Researcher: The target is a bacterial antitoxin of the YwqK family. Its site combines strands bearing aromatic side chains with neighboring loops, and the binder is a nanobody.

Target: MGAEEFGGDGVHVERHRDGSVRARGPVLDGKPEGYWEWFRLDGTKLRSGHFTDGEPVGEWATYDRQGRLYKTTQR

Starting nanobody: EVQLVESGGGLVQPGGSLRLSCAASRFDDYLYDMYWVRQAPGKGLEWVSEINLLLGITKYPDSVKGRFTISRDNAKNTLYLQMNSLRPEDTAVYYCAANDILYKRSSPNDFQYRGQGTLVTVSS

Computed backbone of the complex, before any changes:
Amino acid sequence: MGAEEFGGDGVHVERHRDGSVRARGPVLDGKPEGYWEWFRLDGTKLRSGHFTDGEPVGEWATYDRQGRLYKTTQR
Amino acid sequence: EVQLVESGGGLVQPGGSLRLSCAASRFDDYLYDMYWVRQAPGKGLEWVSEINLLLGITKYPDSVKGRFTISRDNAKNTLYLQMNSLRPEDTAVYYCAANDILYKRSSPNDFQYRGQGTLVTVSS
Repeated sequence: MGAEEFGGDGVHVERHRDGSVRARGPVLDGKPEGYWEWFRLDGTKLRSGHFTDGEPVGEWATYDRQGRLYKTTQR
Repeated sequence: EVQLVESGGGLVQPGGSLRLSCAASRFDDYLYDMYWVRQAPGKGLEWVSEINLLLGITKYPDSVKGRFTISRDNAKNTLYLQMNSLRPEDTAVYYCAANDILYKRSSPNDFQYRGQGTLVTVSS
């Protein structure tokens, strides 16, 4: 098997340089799928929403550093 | 707000190589797709590479595939374009660009953010 591969089922986690979670969510057939969350370096949630077939869909939420809903975006 | 500043352009002979850099400010999250686009004299914009920052997926048009490589150093918020086997038709102003993944593009060349560009001239 070659170097990096993002195929198959499972939860993918991207990390900041300090090892804390930057983004996580399911991957299906090498594409983001289902519910995904993004986090700032300080651990606060930045954004969440769903993908279908690699494309953002539905309502996406963006949060401020106090954890309050800052903005919604409809896709 | 995101600001993008390109560097690394210059004069190079056909067959040569050049690496462009794009310094991005206020980029500390994986919420953007990033691009290199170019504009040759008297022509419109042409995309020449794309990277999805979430999964690191890269795309290239046939005109540069195999010769150009897009990459990013997340620690420095810097986007790169490695250009090899350069040809006279690669002469252009090269721009880096970025769209939030939720930005709804009206066309393939609709970019939310774009730098001022760096000139690459490929000539003997």

Modeller: Every effect on binding described here comes from computed structures and rankings, not measurements. Numbering runs sequentially along each chain, without an antibody scheme. Mutations are always in the nanobody, and the residues they contact are the target's.

Researcher: Take D29F/Y30F/Y103R. Asp29 has no steady contact, Tyr30 meets target Glu14, Arg22 and Trp38, and Tyr103 grazes Arg75.

Modeller: It ranks about level, so the start remains the running best. Phe30 keeps the same contacts, suggesting the hydroxyl is dispensable.

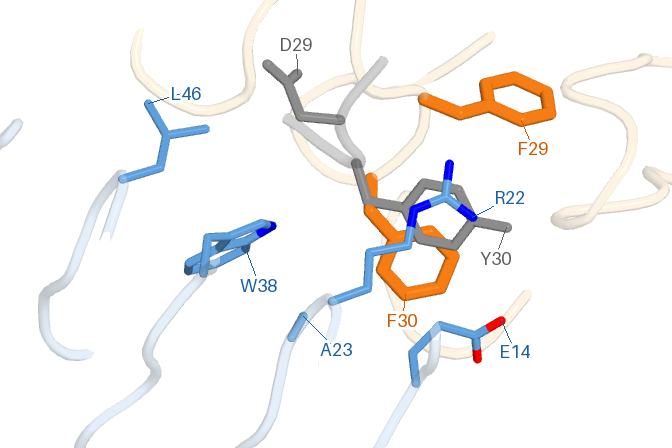
Y30F/D29F near target Glu14, Arg22 and Trp38, with old side chains gray, new ones orange and target residues blue. In every panel, a dashed line is a polar contact in that particular model; the text follows the consensus of the predictions, so the two can differ.

Researcher: And L54Y/Y103N? Leu54 rests against target Pro32, Trp36 and Trp38, while Tyr103 skims Arg75.

Modeller: That ranks worse. Tyr54 trades target Trp36 for Phe51, and binder Leu55 loses His12. A large ring may fit this patch awkwardly.

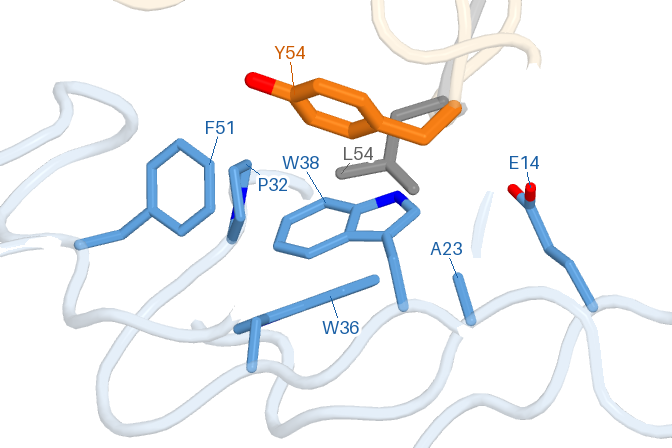
L54Y beside target Pro32, Trp36, Trp38 and Phe51.

Researcher: Y30F/L54R/I101P revisits Tyr30 and Leu54 and replaces Ile101, which contacts target Trp38, Trp60 and Arg75.

Modeller: It ranks far lower, with no reliable pose. Charge in a hydrophobic patch, or proline's constrained backbone, could be responsible.

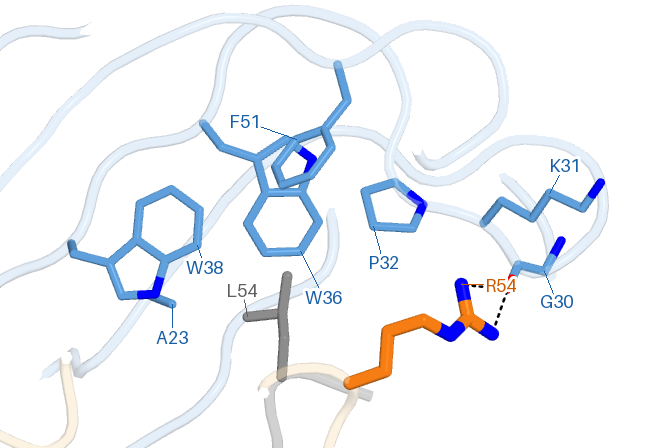
L54R beside target Pro32, Trp36 and Trp38.

Researcher: What about L54I/S106T? Leu54 sits on the target's tryptophans, and Ser106 has no steady partner.

Modeller: It ranks better and becomes the running best. Ile54 contacts Trp36, Trp38 and Phe51, and binder Asp29 gains a salt bridge to Arg65. Thr106 stays free, so isoleucine's shape is the likelier cause.

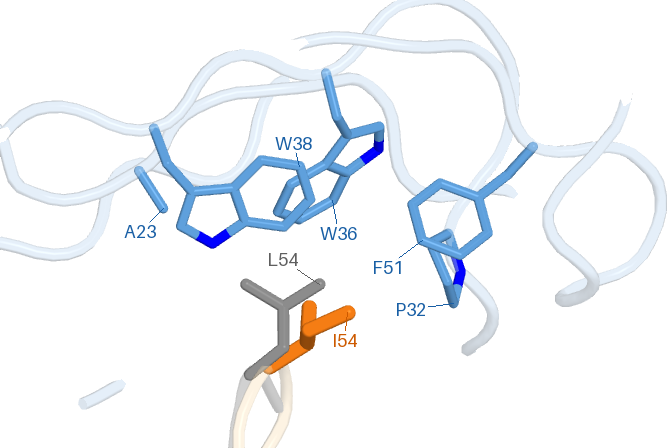
L54I beside target Trp36, Trp38 and Phe51.

Researcher: And L31W/L102Y? Leu31 lies against target Trp38, Leu46 and Arg47, and Leu102 against Arg47, Pro56, Trp60 and Thr73.

Modeller: The pair is computed to be strongly unfavorable, leaving the pose uncertain. One or both positions may lack room for a ring.

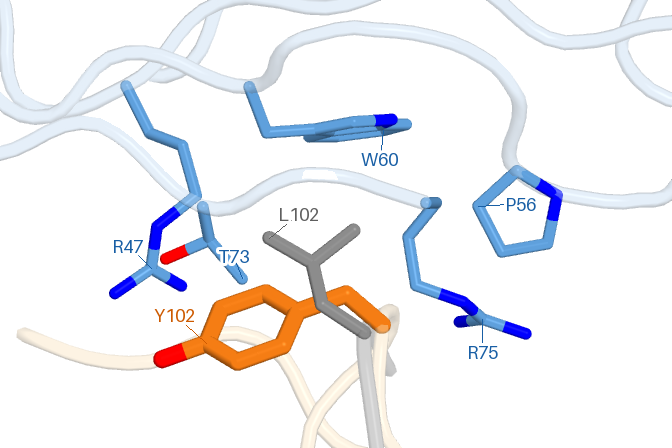
L102Y among target Arg47, Pro56, Trp60 and Thr73.

Researcher: Consider Y30G/I54F/L55G. Tyr30 now just brushes target Arg22, Ile54 occupies the aromatic patch, and Leu55 contacts His12, Val27 and Lys31.

Modeller: It ranks lower, and the pose shifts. Phe54 also reaches Phe6 and Pro32, but Gly55 holds nothing steadily, so the lost leucine packing may outweigh that gain.

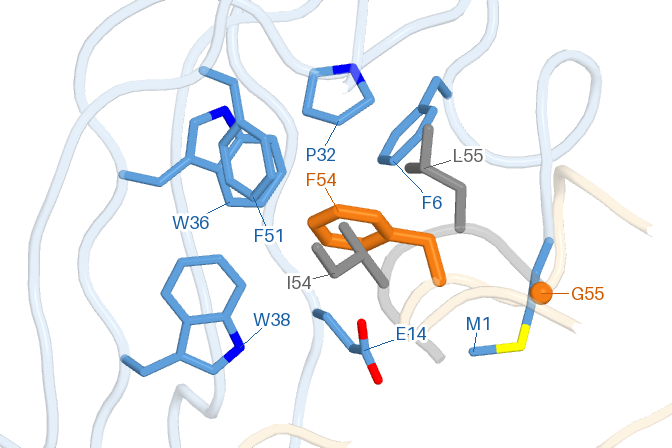
I54F/L55G near target Phe6, Pro32 and Trp36.

Researcher: And D29E/L53G/I57L/D100Y? Asp29 pairs with target Arg65 and Asp100 with Arg47. Leu53 grazes Glu14 and Arg22, and Ile57 grazes Gly30.

Modeller: It ranks far worse, without a dependable pose. Removing the charge facing Arg47 is a plausible cause, though not isolated.

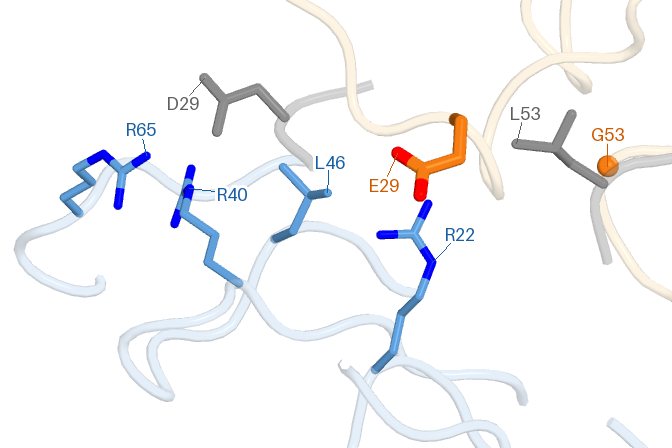
D29E/L53G laid onto the earlier design's pose, near target Arg22, Arg40 and Arg65.

Researcher: I54F/I57T changes the isoleucines on the aromatic patch and beside target Gly30. How does it compare?

Modeller: It is computed to be unfavorable. Phe54 adds Pro32, but Thr57 has no steady contact and binder Asp29 loses Arg65. The ring may disturb the fit elsewhere.

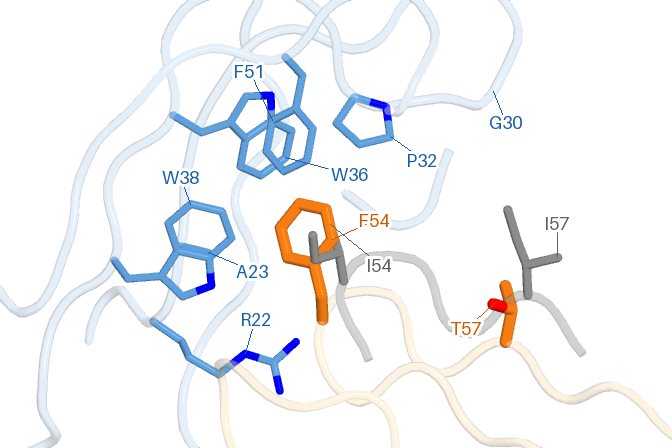
I54F/I57T near target Gly30, Pro32 and Trp36.

Researcher: And Y30G/I54L/T106D? Tyr30 skims target Arg22, Ile54 meets the aromatics, and Thr106 is free.

Modeller: That ranks worse. Leu54 still covers the patch, while the backbone hydrogen bond to Arg75 passes from binder Leu102 to Ile101. The contacts offer no clear explanation.

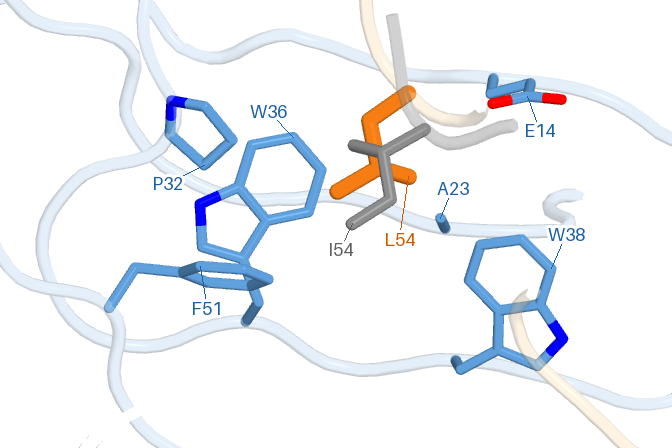
I54L beside target Pro32, Trp36, Trp38 and Phe51.

Researcher: Y30M/N52M/I54T alters the same Tyr30 and Ile54, plus Asn52, which lacks a steady contact.

Modeller: It ranks higher and is carried forward. Thr54 touches Pro32, Trp36 and Phe51, Met52 brushes Gly54, and Met30 is free. Binder Asp29 gains a salt bridge to Arg40. That may help, as may threonine's isoleucine-like branching.

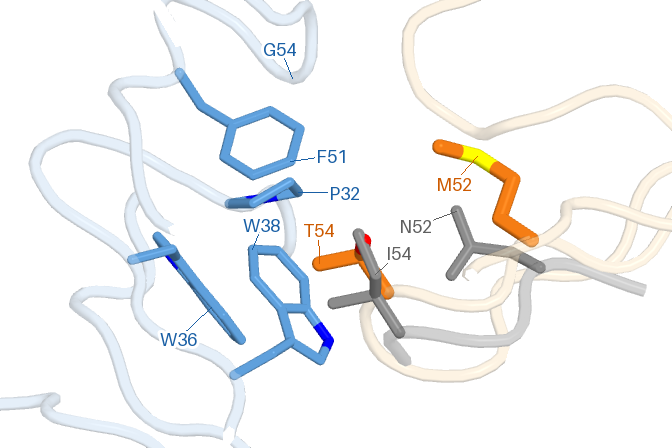
I54T/N52M near target Trp36, Phe51 and Gly54.

Researcher: What of D33N/M52N/T54L/K104E? Met52 and Thr54 sit as just described, Asp33 is free, and Lys104 grazes target Arg75.

Modeller: It ranks far lower, although Glu104 forms a salt bridge with Arg75 and Leu54 adds Trp38. Binder Arg72 now approaches target Arg22, so repulsion may contribute.

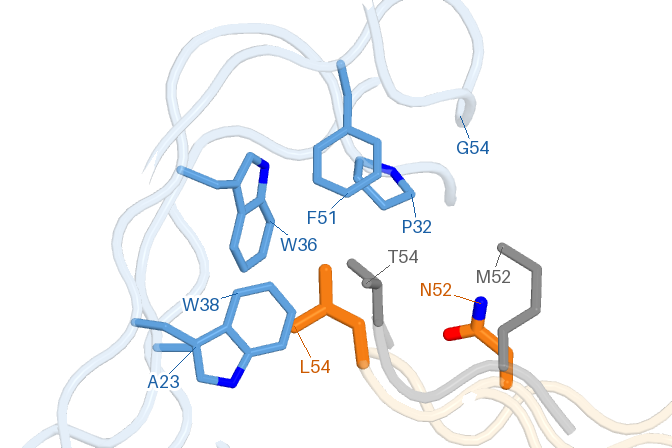
T54L/M52N near target Trp38, Phe51 and Gly54.

Researcher: And D29F/D33K/L53P/T54I? Asp29 pairs with target Arg40 and Arg65, Asp33 is free, Leu53 skims Arg22 and Trp38, and Thr54 sits on the patch.

Modeller: This is computed to be favorable and becomes the running best, despite losing both salt bridges. Pro53's backbone hydrogen-bonds to Arg22, Ile54 adds Glu14 and Trp38, and binder Met30 settles against His16 and Arg22. Together these probably improve the fit.

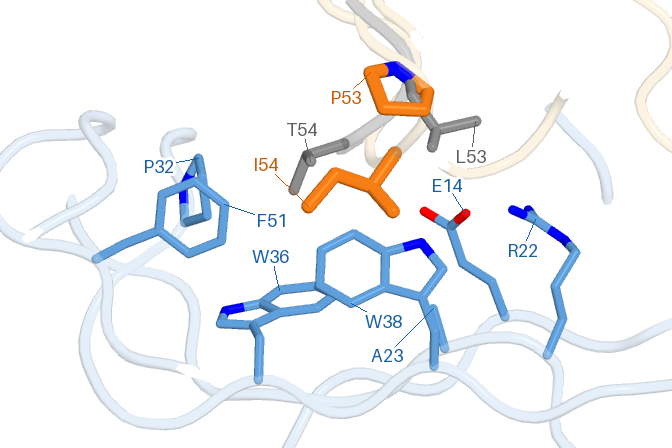
T54I/L53P near target Glu14, Arg22 and Trp38.

Researcher: How about D28Y/D100E? Asp28 leans on target Leu46, and Asp100 pairs with Arg47.

Modeller: The ranking is essentially unchanged, so the running best stays. Glu100 keeps the salt bridge, and Tyr28 adds a hydrogen bond to Arg40 without evident benefit.

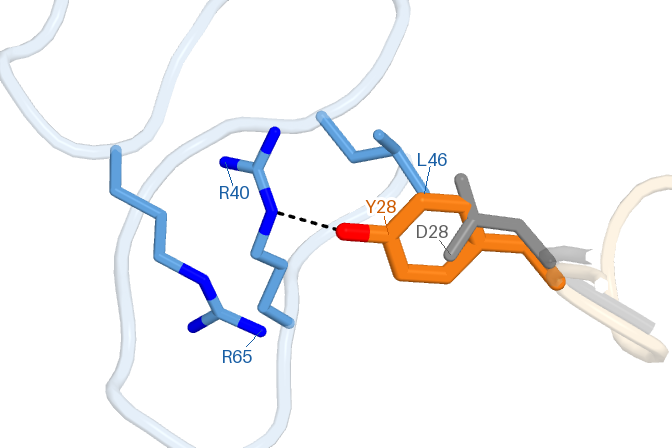
D28Y near target Arg40, Leu46 and Arg65.

Researcher: And M30D/G56S? Met30 contacts target His16, Arg22 and Trp38, while Gly56 has no steady partner.

Modeller: It ranks better, and both mutations are kept. Asp30 forms a salt bridge with Arg22 and retains the backbone hydrogen bond to Trp38. Ser56 stays free, so charge pairing is the likely reason.

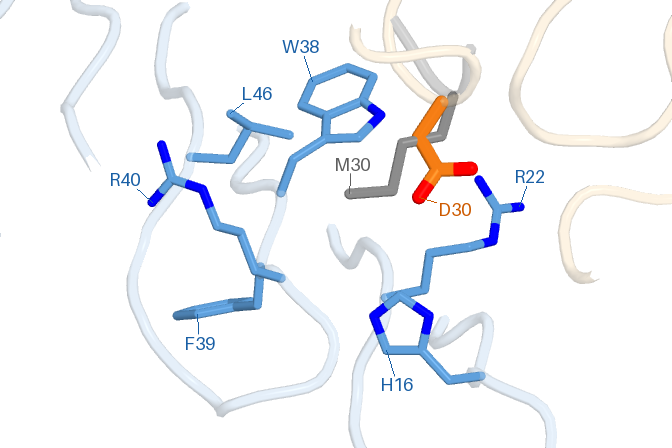
M30D near target His16, Arg22 and Trp38.

Researcher: D30M/I54L replaces that partner of target Arg22 and the isoleucine on the aromatic patch.

Modeller: It ranks lower. Met30 regains His16 but cannot form the salt bridge, and Leu54 loses Glu14. Either loss could matter.

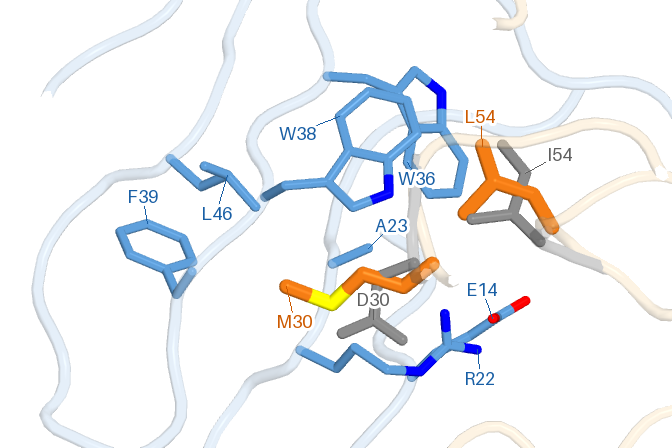
I54L/D30M near target Glu14, Arg22 and Trp38.

Researcher: And L31V/L55F/Y103R? Leu31 touches target Trp38, Leu46 and Arg47. Leu55 meets His12, Val27, Lys31, Pro32 and Trp36, and Tyr103 brushes Arg75.

Modeller: It is computed to be strongly unfavorable. Phe55 keeps its partners, but Val31 loses Leu46, binder Ile54 loses Phe51, and binder Ile101 loses Trp60. Packing seems to loosen across the interface.

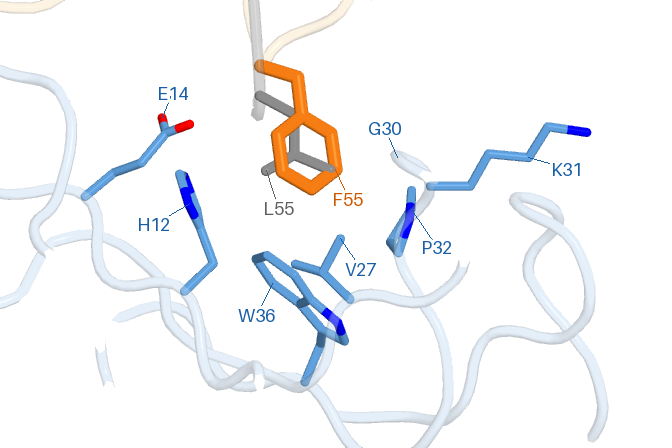
L55F among target His12, Val27, Lys31 and Pro32.

Researcher: Consider I54N/L55K/I57S/I101Q. Ile54 and Leu55 share target Pro32 and Trp36, Ile57 skims the Gly30 loop, and Ile101 contacts Trp38 and Trp60.

Modeller: It ranks far worse, and no trustworthy pose emerges. Polar side chains probably shed water here without finding compensating partners.

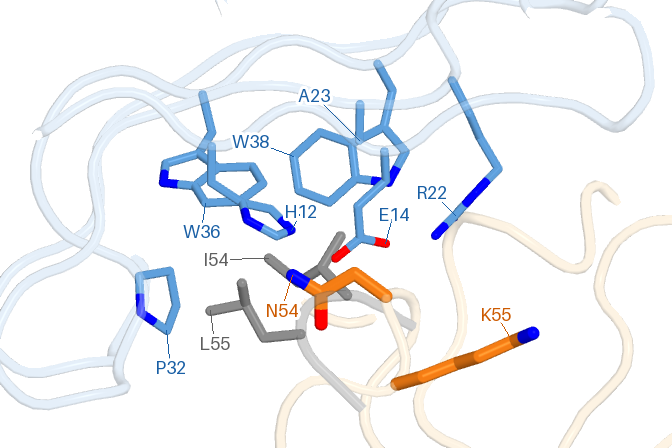
I54N/L55K laid onto the earlier design's pose, near target His12, Pro32 and Trp36.

Researcher: And D30S/P53S/R105P? Asp30 and Pro53 both engage target Arg22, while Arg105 is free.

Modeller: That ranks worse. Both serines preserve the backbone hydrogen bonds, so the missing salt bridge or proline's lost rigidity may explain it.

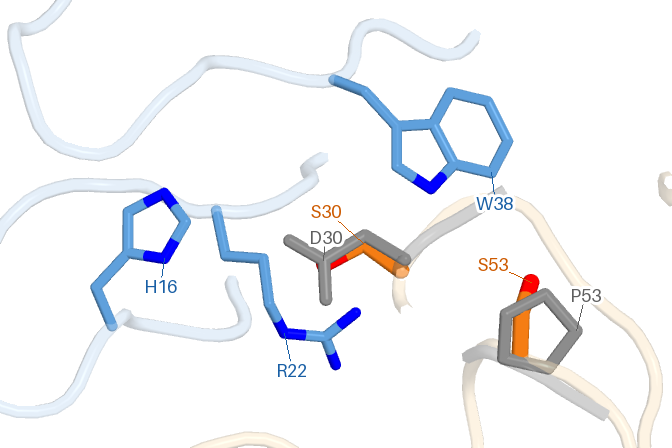
D30S/P53S near target His16, Arg22 and Trp38.

Researcher: What about D30S/I54L, where Asp30 pairs with target Arg22 and Ile54 spans Glu14 and the patch?

Modeller: It ranks lower. Ser30 touches Arg22 without a salt bridge, Leu54 loses Glu14, and binder Leu55 loses Trp36. Charge and shape may both contribute.

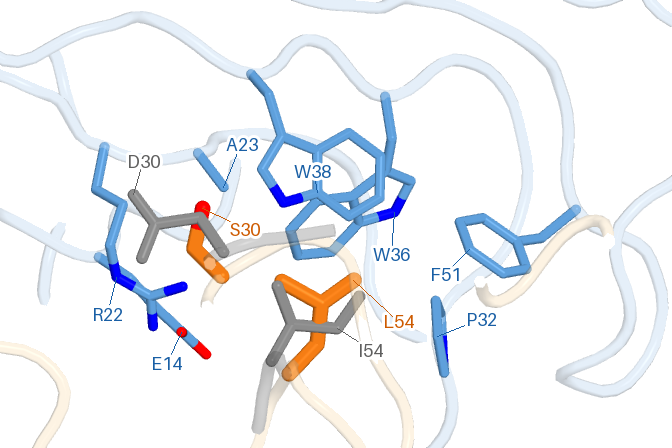
I54L/D30S near target Glu14, Arg22 and Trp36.

Researcher: Which design ranks highest overall?

Modeller: The one produced by M30D/G56S. It carries D29F/Y30D/D33K/N52M/L53P/L54I/G56S/S106T relative to the start, ranks far better than it, and has a confidently predicted interface.

Final nanobody: EVQLVESGGGLVQPGGSLRLSCAASRFDFDLYKMYWVRQAPGKGLEWVSEIMPILSITKYPDSVKGRFTISRDNAKNTLYLQMNSLRPEDTAVYYCAANDILYKRTSPNDFQYRGQGTLVTVSS

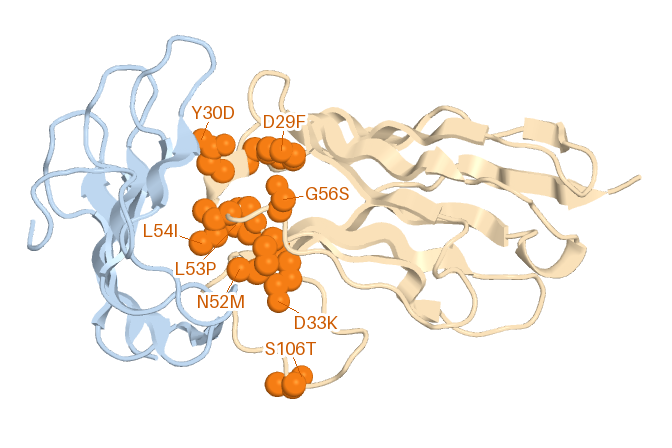
The final complex, with the target pale blue, the binder pale orange and side chains that differ from the start as orange spheres.

Researcher: What does this target want from a binder?

Modeller: The predictions favor aliphatic side chains against its aromatic surface. In CDR2, Ile54 covers target Trp36, Trp38 and Phe51, and Leu55 reaches His12 and Val27. In CDR1, Leu31 meets Trp38 and Leu46, while in CDR3, Ile101 and Leu102 cover Trp60.

Around this core they favor acids at binder positions 30 and 100, facing target Arg22 and Arg47. Backbone hydrogen bonds complete the interface, including binder Pro53 to Arg22 and Leu102 to Arg75.

They disfavor designs that put rings, charges or glycine in the aliphatic core, though threonine is tolerated at position 54. Added contacts alone do not ensure a higher rank. Because the mutations come in groups, each positional preference remains an inference.